Client: The target is a BTB/POZ protein from Jimgerdemannia flammicorona: MINNITFNVNGRRWQTTRETVSNYPGTVLYRLINDPRFVGQELTINRDGDLFKYVLGFYRNKGVICVPPCVGGATVQNELVAYGFDGNKIVVTLENEHRLATVFLAP

The starting nanobody is: QVQLQESGGGLVQPGGSLRLSCAASGFPFYLYDMRWYRQAPGEEREFVAFINSRGDSTNYADSVKGRFTISRDNGKNTLYLQMNSLKPEDTAVYFCVAESILSPESWGQGTQVTVSS

Consultant: All structures and binding changes here are computed predictions, not laboratory measurements.

Client: Numbering each chain sequentially, the binder's Leu31 in CDR1 rests against the target's Arg31. Would you be able to tell me whether valine in its place damages the interface?

Consultant: Yes, predicted binding suffers, and no reliable pose emerges. The shorter valine may not reach the arginine as well.

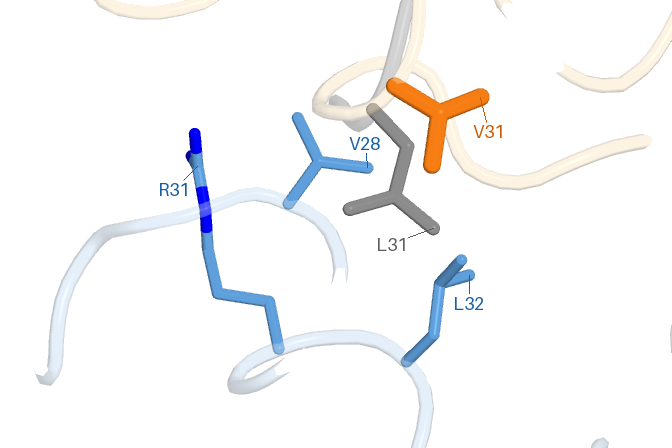
Valine in place of Leu31 near target Arg31, with the old side chain gray, the new one orange and target residues blue. In every panel, a dashed line is a polar contact in that particular model; a bond that most other predictions lack is treated as absent in the text.

Client: Binder Tyr30 lies against target Arg31 and hydrogen-bonds to it through the backbone, and also to target Asp35. Ser53 in CDR2 hydrogen-bonds to that arginine too. Is binding better with arginine in place of Tyr30 and alanine in place of Ser53?

Consultant: No, it is predicted to be worse, with no trustworthy pose. Arginine brings positive charge near target Arg31 and Arg37, and alanine lacks serine's hydroxyl, so either could be responsible.

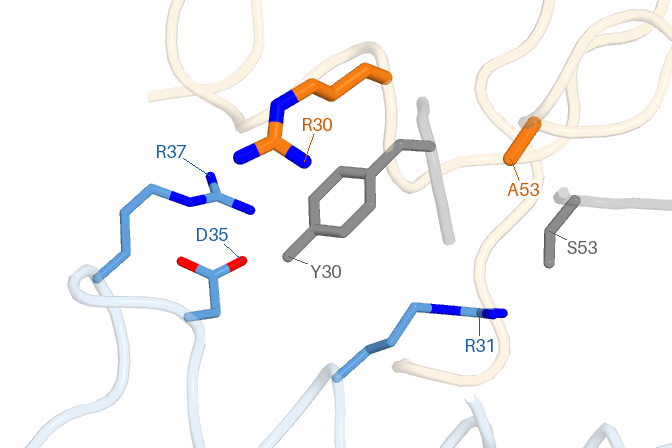
Arginine at 30 and alanine at 53, with target Arg31, Asp35 and Arg37.

Client: Binder Arg54 hydrogen-bonds to the target's Gly26 backbone and leans on its Arg31. Is the binder improved by glycine there?

Consultant: It appears not; modelled binding worsens and the pose is uncertain. Glycine offers no side chain and may loosen CDR2.

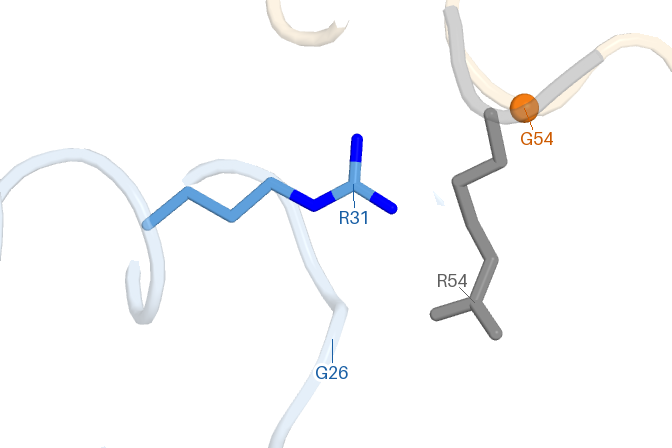
Glycine in place of Arg54, with target Gly26 and Arg31.

Client: Does proline in place of Leu31, which touches target Arg31, damage the interface?

Consultant: Yes, binding likely suffers, and the model settles on no clear pose. Like valine, proline has less reach than leucine, and it also constrains the backbone.

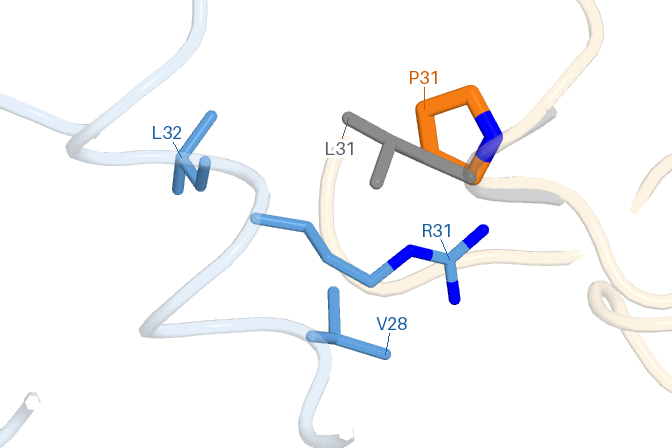
Proline in place of Leu31 on the parent's pose, with target Val28, Arg31 and Leu32.

Client: Ser103 in the binder's CDR3 only grazes target Asn46. Is binding better with aspartate in its place?

Consultant: No, the prediction is worse, without a dependable pose. So faint an original contact does not explain the loss.

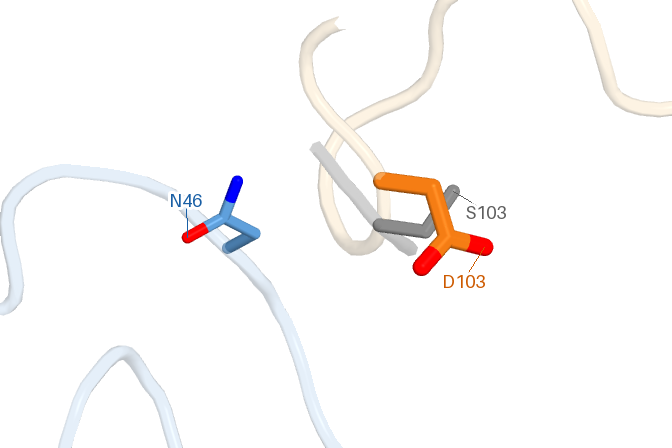
Aspartate in place of Ser103 on the parent's pose, with target Asn46.

Client: Binder Ile101 nestles among target Val28, Ile45, Arg47, Ala82 and Tyr83, with a backbone-to-backbone hydrogen bond to Asn46. Is the binder improved by valine there, plus aspartate in place of Ser53, a partner of target Arg31?

Consultant: It appears not; computed binding worsens and the placement is unclear. Valine may underfill the pocket, but this mutant cannot separate the two mutations.

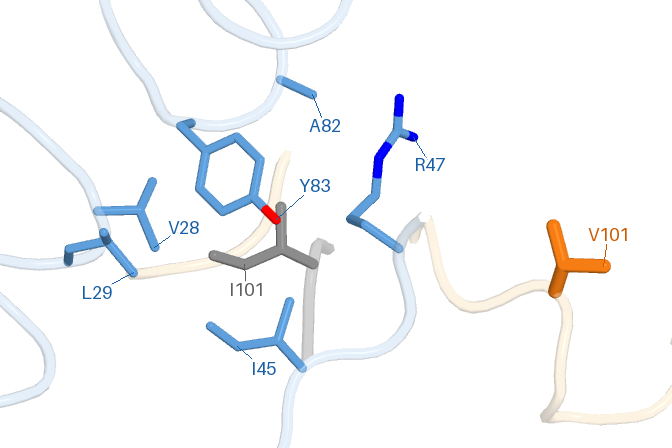
Valine in place of Ile101 on the parent's pose, with target Val28, Ile45 and Tyr83.

Client: Tyr30 contacts target Arg31 and Asp35, while Arg54 contacts target Gly26 and Arg31. Do aspartate in place of Tyr30 and leucine in place of Arg54 damage the interface?

Consultant: No, they likely benefit binding greatly, and this mutant becomes the parent. Asp30 keeps the backbone bond to target Arg31 and forms a salt bridge with Arg37, despite sitting near the like-charged Asp35. Leu54 gives up the Gly26 bond but still lies against the target's Arg31, and binder Leu31 gains contact with target Phe38. Adding negative charge and removing positive charge plausibly suits the two target arginines, though neither mutation can be credited alone.

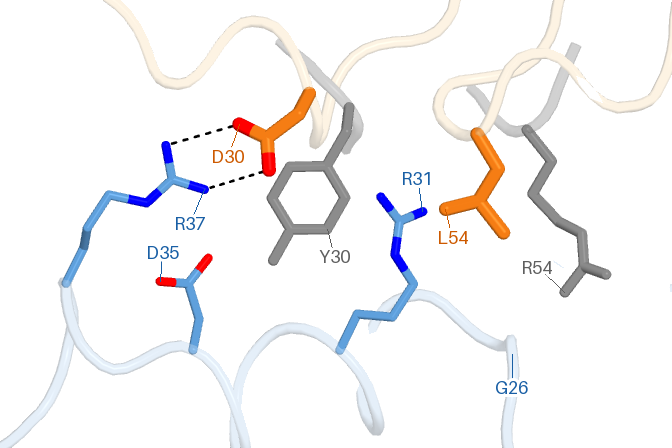
Aspartate at 30 and leucine at 54, with target Gly26, Arg31, Asp35 and Arg37.

Client: Is binding better with glutamate in place of Asp30, which pairs with target Arg37, and tyrosine in place of Leu54, which touches target Arg31?

Consultant: No, it is predicted to be far worse, with no credible pose. The charge is unchanged, so the larger size of either residue may be at fault.

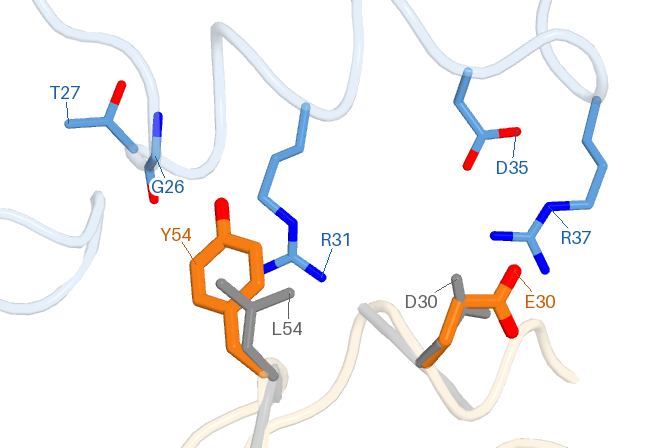
Glutamate at 30 and tyrosine at 54 on the parent's pose, with target Arg31 and Arg37.

Client: Binder Pro104 sits against target Asn46. Is the binder improved by leucine in its place?

Consultant: It appears not; modelled binding worsens sharply and the pose is in doubt. Proline's rigidity may hold CDR3 in shape.

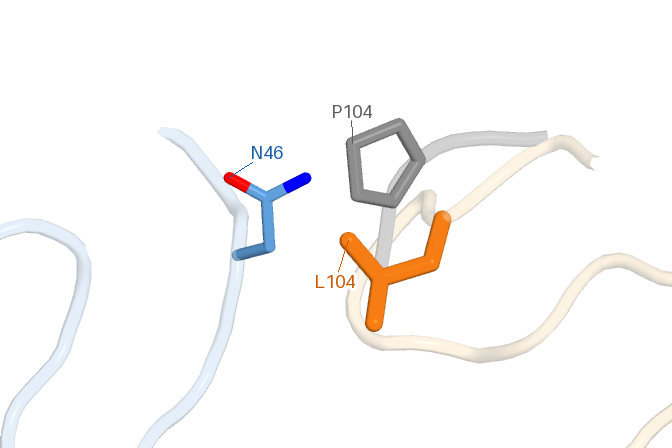
Leucine in place of Pro104 on the parent's pose, with target Asn46.

Client: Does phenylalanine in place of Asp30, the partner of target Arg31 and Arg37, damage the interface?

Consultant: Yes, binding likely suffers badly, and no firm pose is found. Phenylalanine cannot form a salt bridge, and as a lone mutation it suggests that Asp30 matters in this parent.

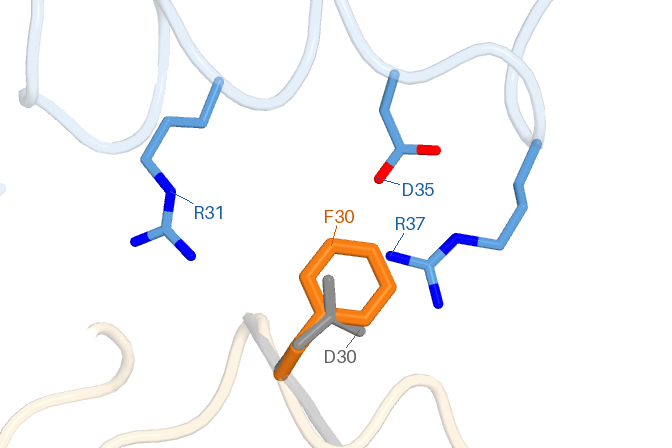
Phenylalanine in place of Asp30 on the parent's pose, with target Arg31, Asp35 and Arg37.

Client: Asp30 pairs with target Arg37, and Ser53 bonds to target Arg31. Is binding better with tyrosine in place of Asp30 and aspartate in place of Ser53?

Consultant: No, much worse is predicted, with no reliable placement. Moving the acid to 53 apparently cannot make up for removing it from 30, and may itself do harm.

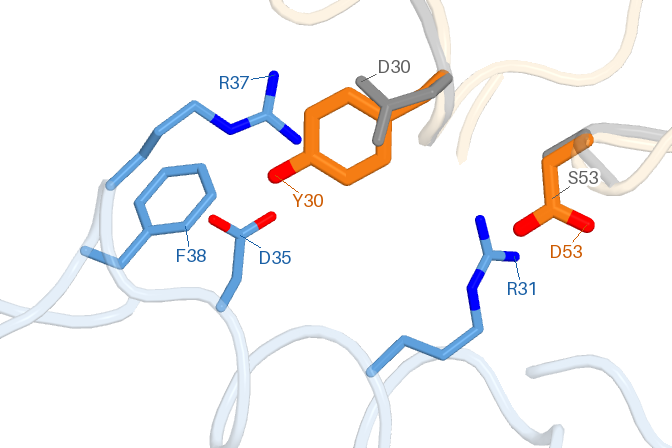
Tyrosine at 30 and aspartate at 53 on the parent's pose, with target Arg31, Arg37 and Phe38.

Client: Is the binder improved by tryptophan in place of Ser53, which hydrogen-bonds to target Arg31?

Consultant: It appears so; predicted binding improves, making this the new parent. Trp53 spreads over target Gly26, Thr27, Val28 and Arg31. Binder Asp30 trades its backbone bond to that arginine for a salt bridge, and Leu54 loses touch with it. The ring's broad contact probably outweighs serine's hydrogen bond.

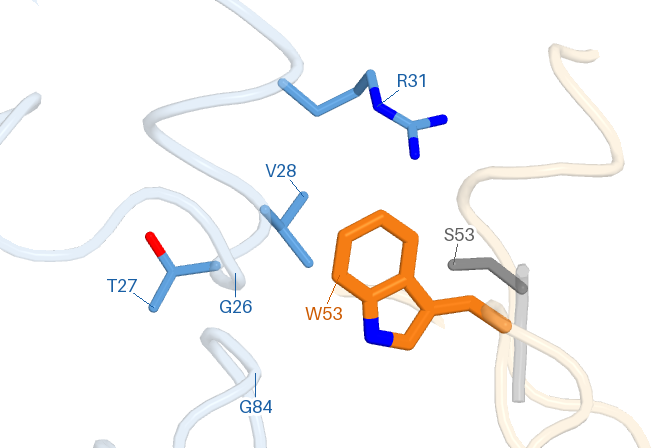
Tryptophan in place of Ser53, with target Gly26, Thr27, Val28 and Arg31.

Client: Does valine alone in place of Ile101, in the pocket between target Val28 and Tyr83, damage the interface?

Consultant: Yes, binding likely suffers. Val101 keeps the backbone bond to target Asn46 and still meets Ile45, Arg47, Ala82 and Tyr83, but no longer reaches Val28. Isoleucine's extra carbon seems needed to fill the pocket.

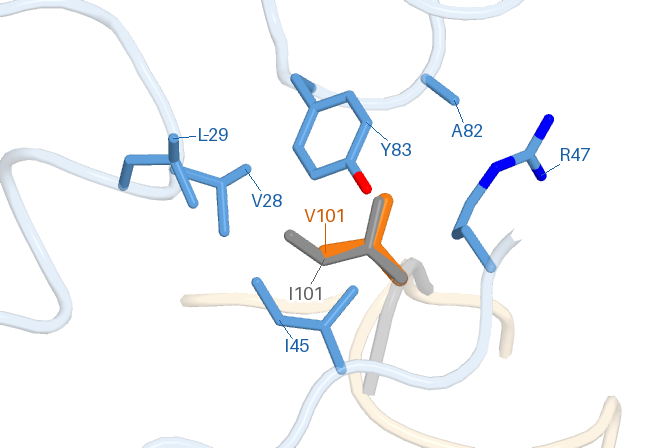
Valine in place of Ile101, with target Val28, Ile45, Arg47, Ala82 and Tyr83.

Client: Asp30 now pairs with target Arg31 and Arg37, and Ser103 skims target Asn46. Is binding better with proline in place of Asp30 and arginine in place of Ser103?

Consultant: No, computed binding is far worse and the pose unresolved. Proline cannot make either salt bridge, though the arginine may contribute too.

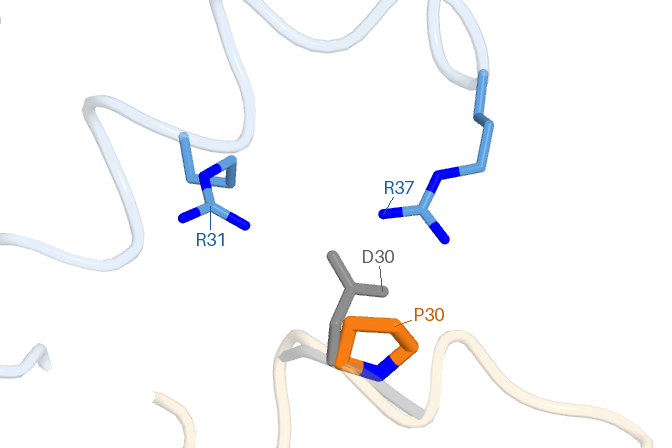
Proline in place of Asp30 on the parent's pose, with target Arg31 and Arg37.

Client: Is the binder improved by glutamate in place of Asp30, beside those two arginines, and methionine in place of Ile101, in the target's Val28 pocket?

Consultant: It appears not; predicted binding drops steeply, with no convincing pose. Unbranched methionine may fit the pocket poorly, or glutamate may be too long.

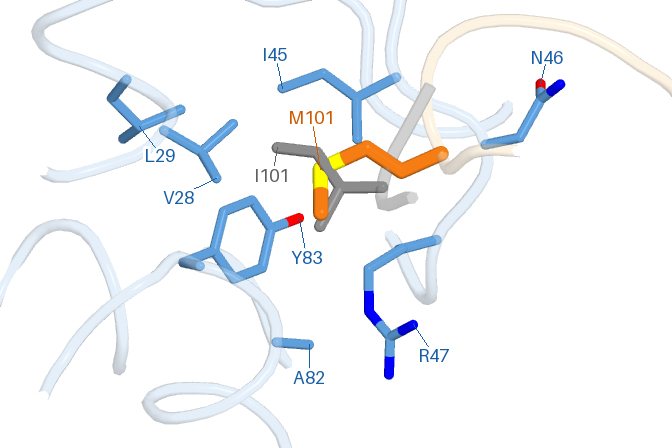
Methionine in place of Ile101, with target Val28, Ile45, Asn46 and Tyr83.

Client: Binder Pro28 touches target Phe38, and Asp30 bridges target Arg31 and Arg37. Do tryptophan in place of Pro28 and glutamate in place of Asp30 damage the interface?

Consultant: Yes, binding likely suffers greatly. Yet Trp28 contacts target Arg37 and Phe38, and Glu30 keeps both salt bridges, still near Asp35. The contacts do not explain the loss; a change in CDR1's shape is one possibility.

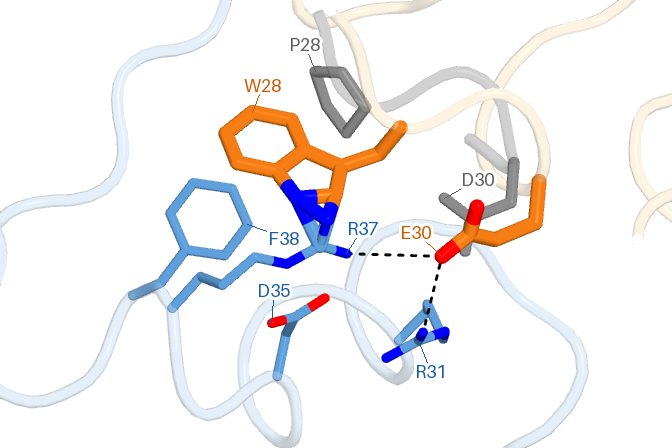
Tryptophan at 28 and glutamate at 30, with target Arg31, Asp35, Arg37 and Phe38.

Client: Binder Leu102 rests on target Leu32. Is binding better with aspartate in its place?

Consultant: No, it is predicted to be far worse, without a secure pose. Burying a charge against a hydrophobic side chain is probably costly.

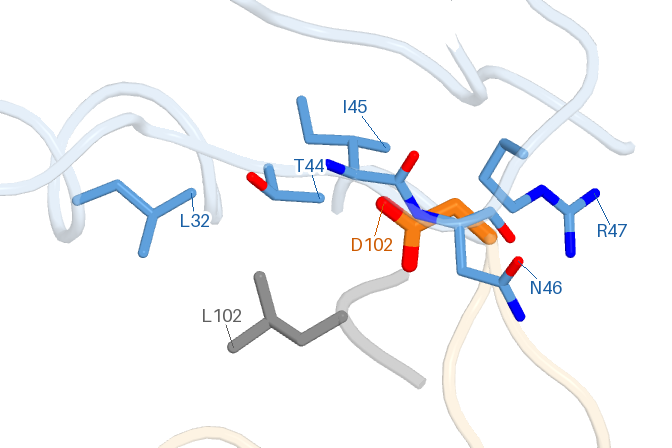
Aspartate in place of Leu102 on the parent's pose, with target Leu32, Ile45 and Arg47.

Client: Which design comes out best?

Consultant: The one carrying Asp30, Trp53 and Leu54. It is predicted to bind far better than the start, with moderate confidence in its interface: QVQLQESGGGLVQPGGSLRLSCAASGFPFDLYDMRWYRQAPGEEREFVAFINWLGDSTNYADSVKGRFTISRDNGKNTLYLQMNSLKPEDTAVYFCVAESILSPESWGQGTQVTVSS

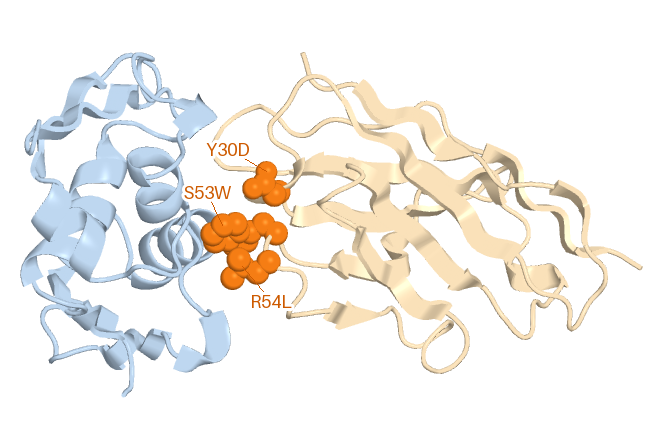
The final complex, with the target pale blue, the binder pale orange and the changed side chains as orange spheres.

Client: What does this target want from a binder?

Consultant: The predictions favor a hydrophobic CDR3: Ile101 filling the pocket of target Val28, Ile45, Arg47, Ala82 and Tyr83, Leu102 on target Leu32, and Pro104 beside target Asn46. In CDR1 they favor aspartate at 30, facing target Arg31 and Arg37, with Pro28 and Leu31 against target Phe38. In CDR2 they favor a broad aromatic ring at 53, covering target Gly26 to Val28 and Arg31. Leu54 arrives together with Asp30 and ends without a contact, so its own value is unclear.

They argue against shortening the binder's Leu31 or Ile101, removing the charge at 30, or placing glycine at 54, aspartate at 102 or 103, or leucine at 104. Glutamate at 30 also fares poorly, though it only ever appears alongside another mutation.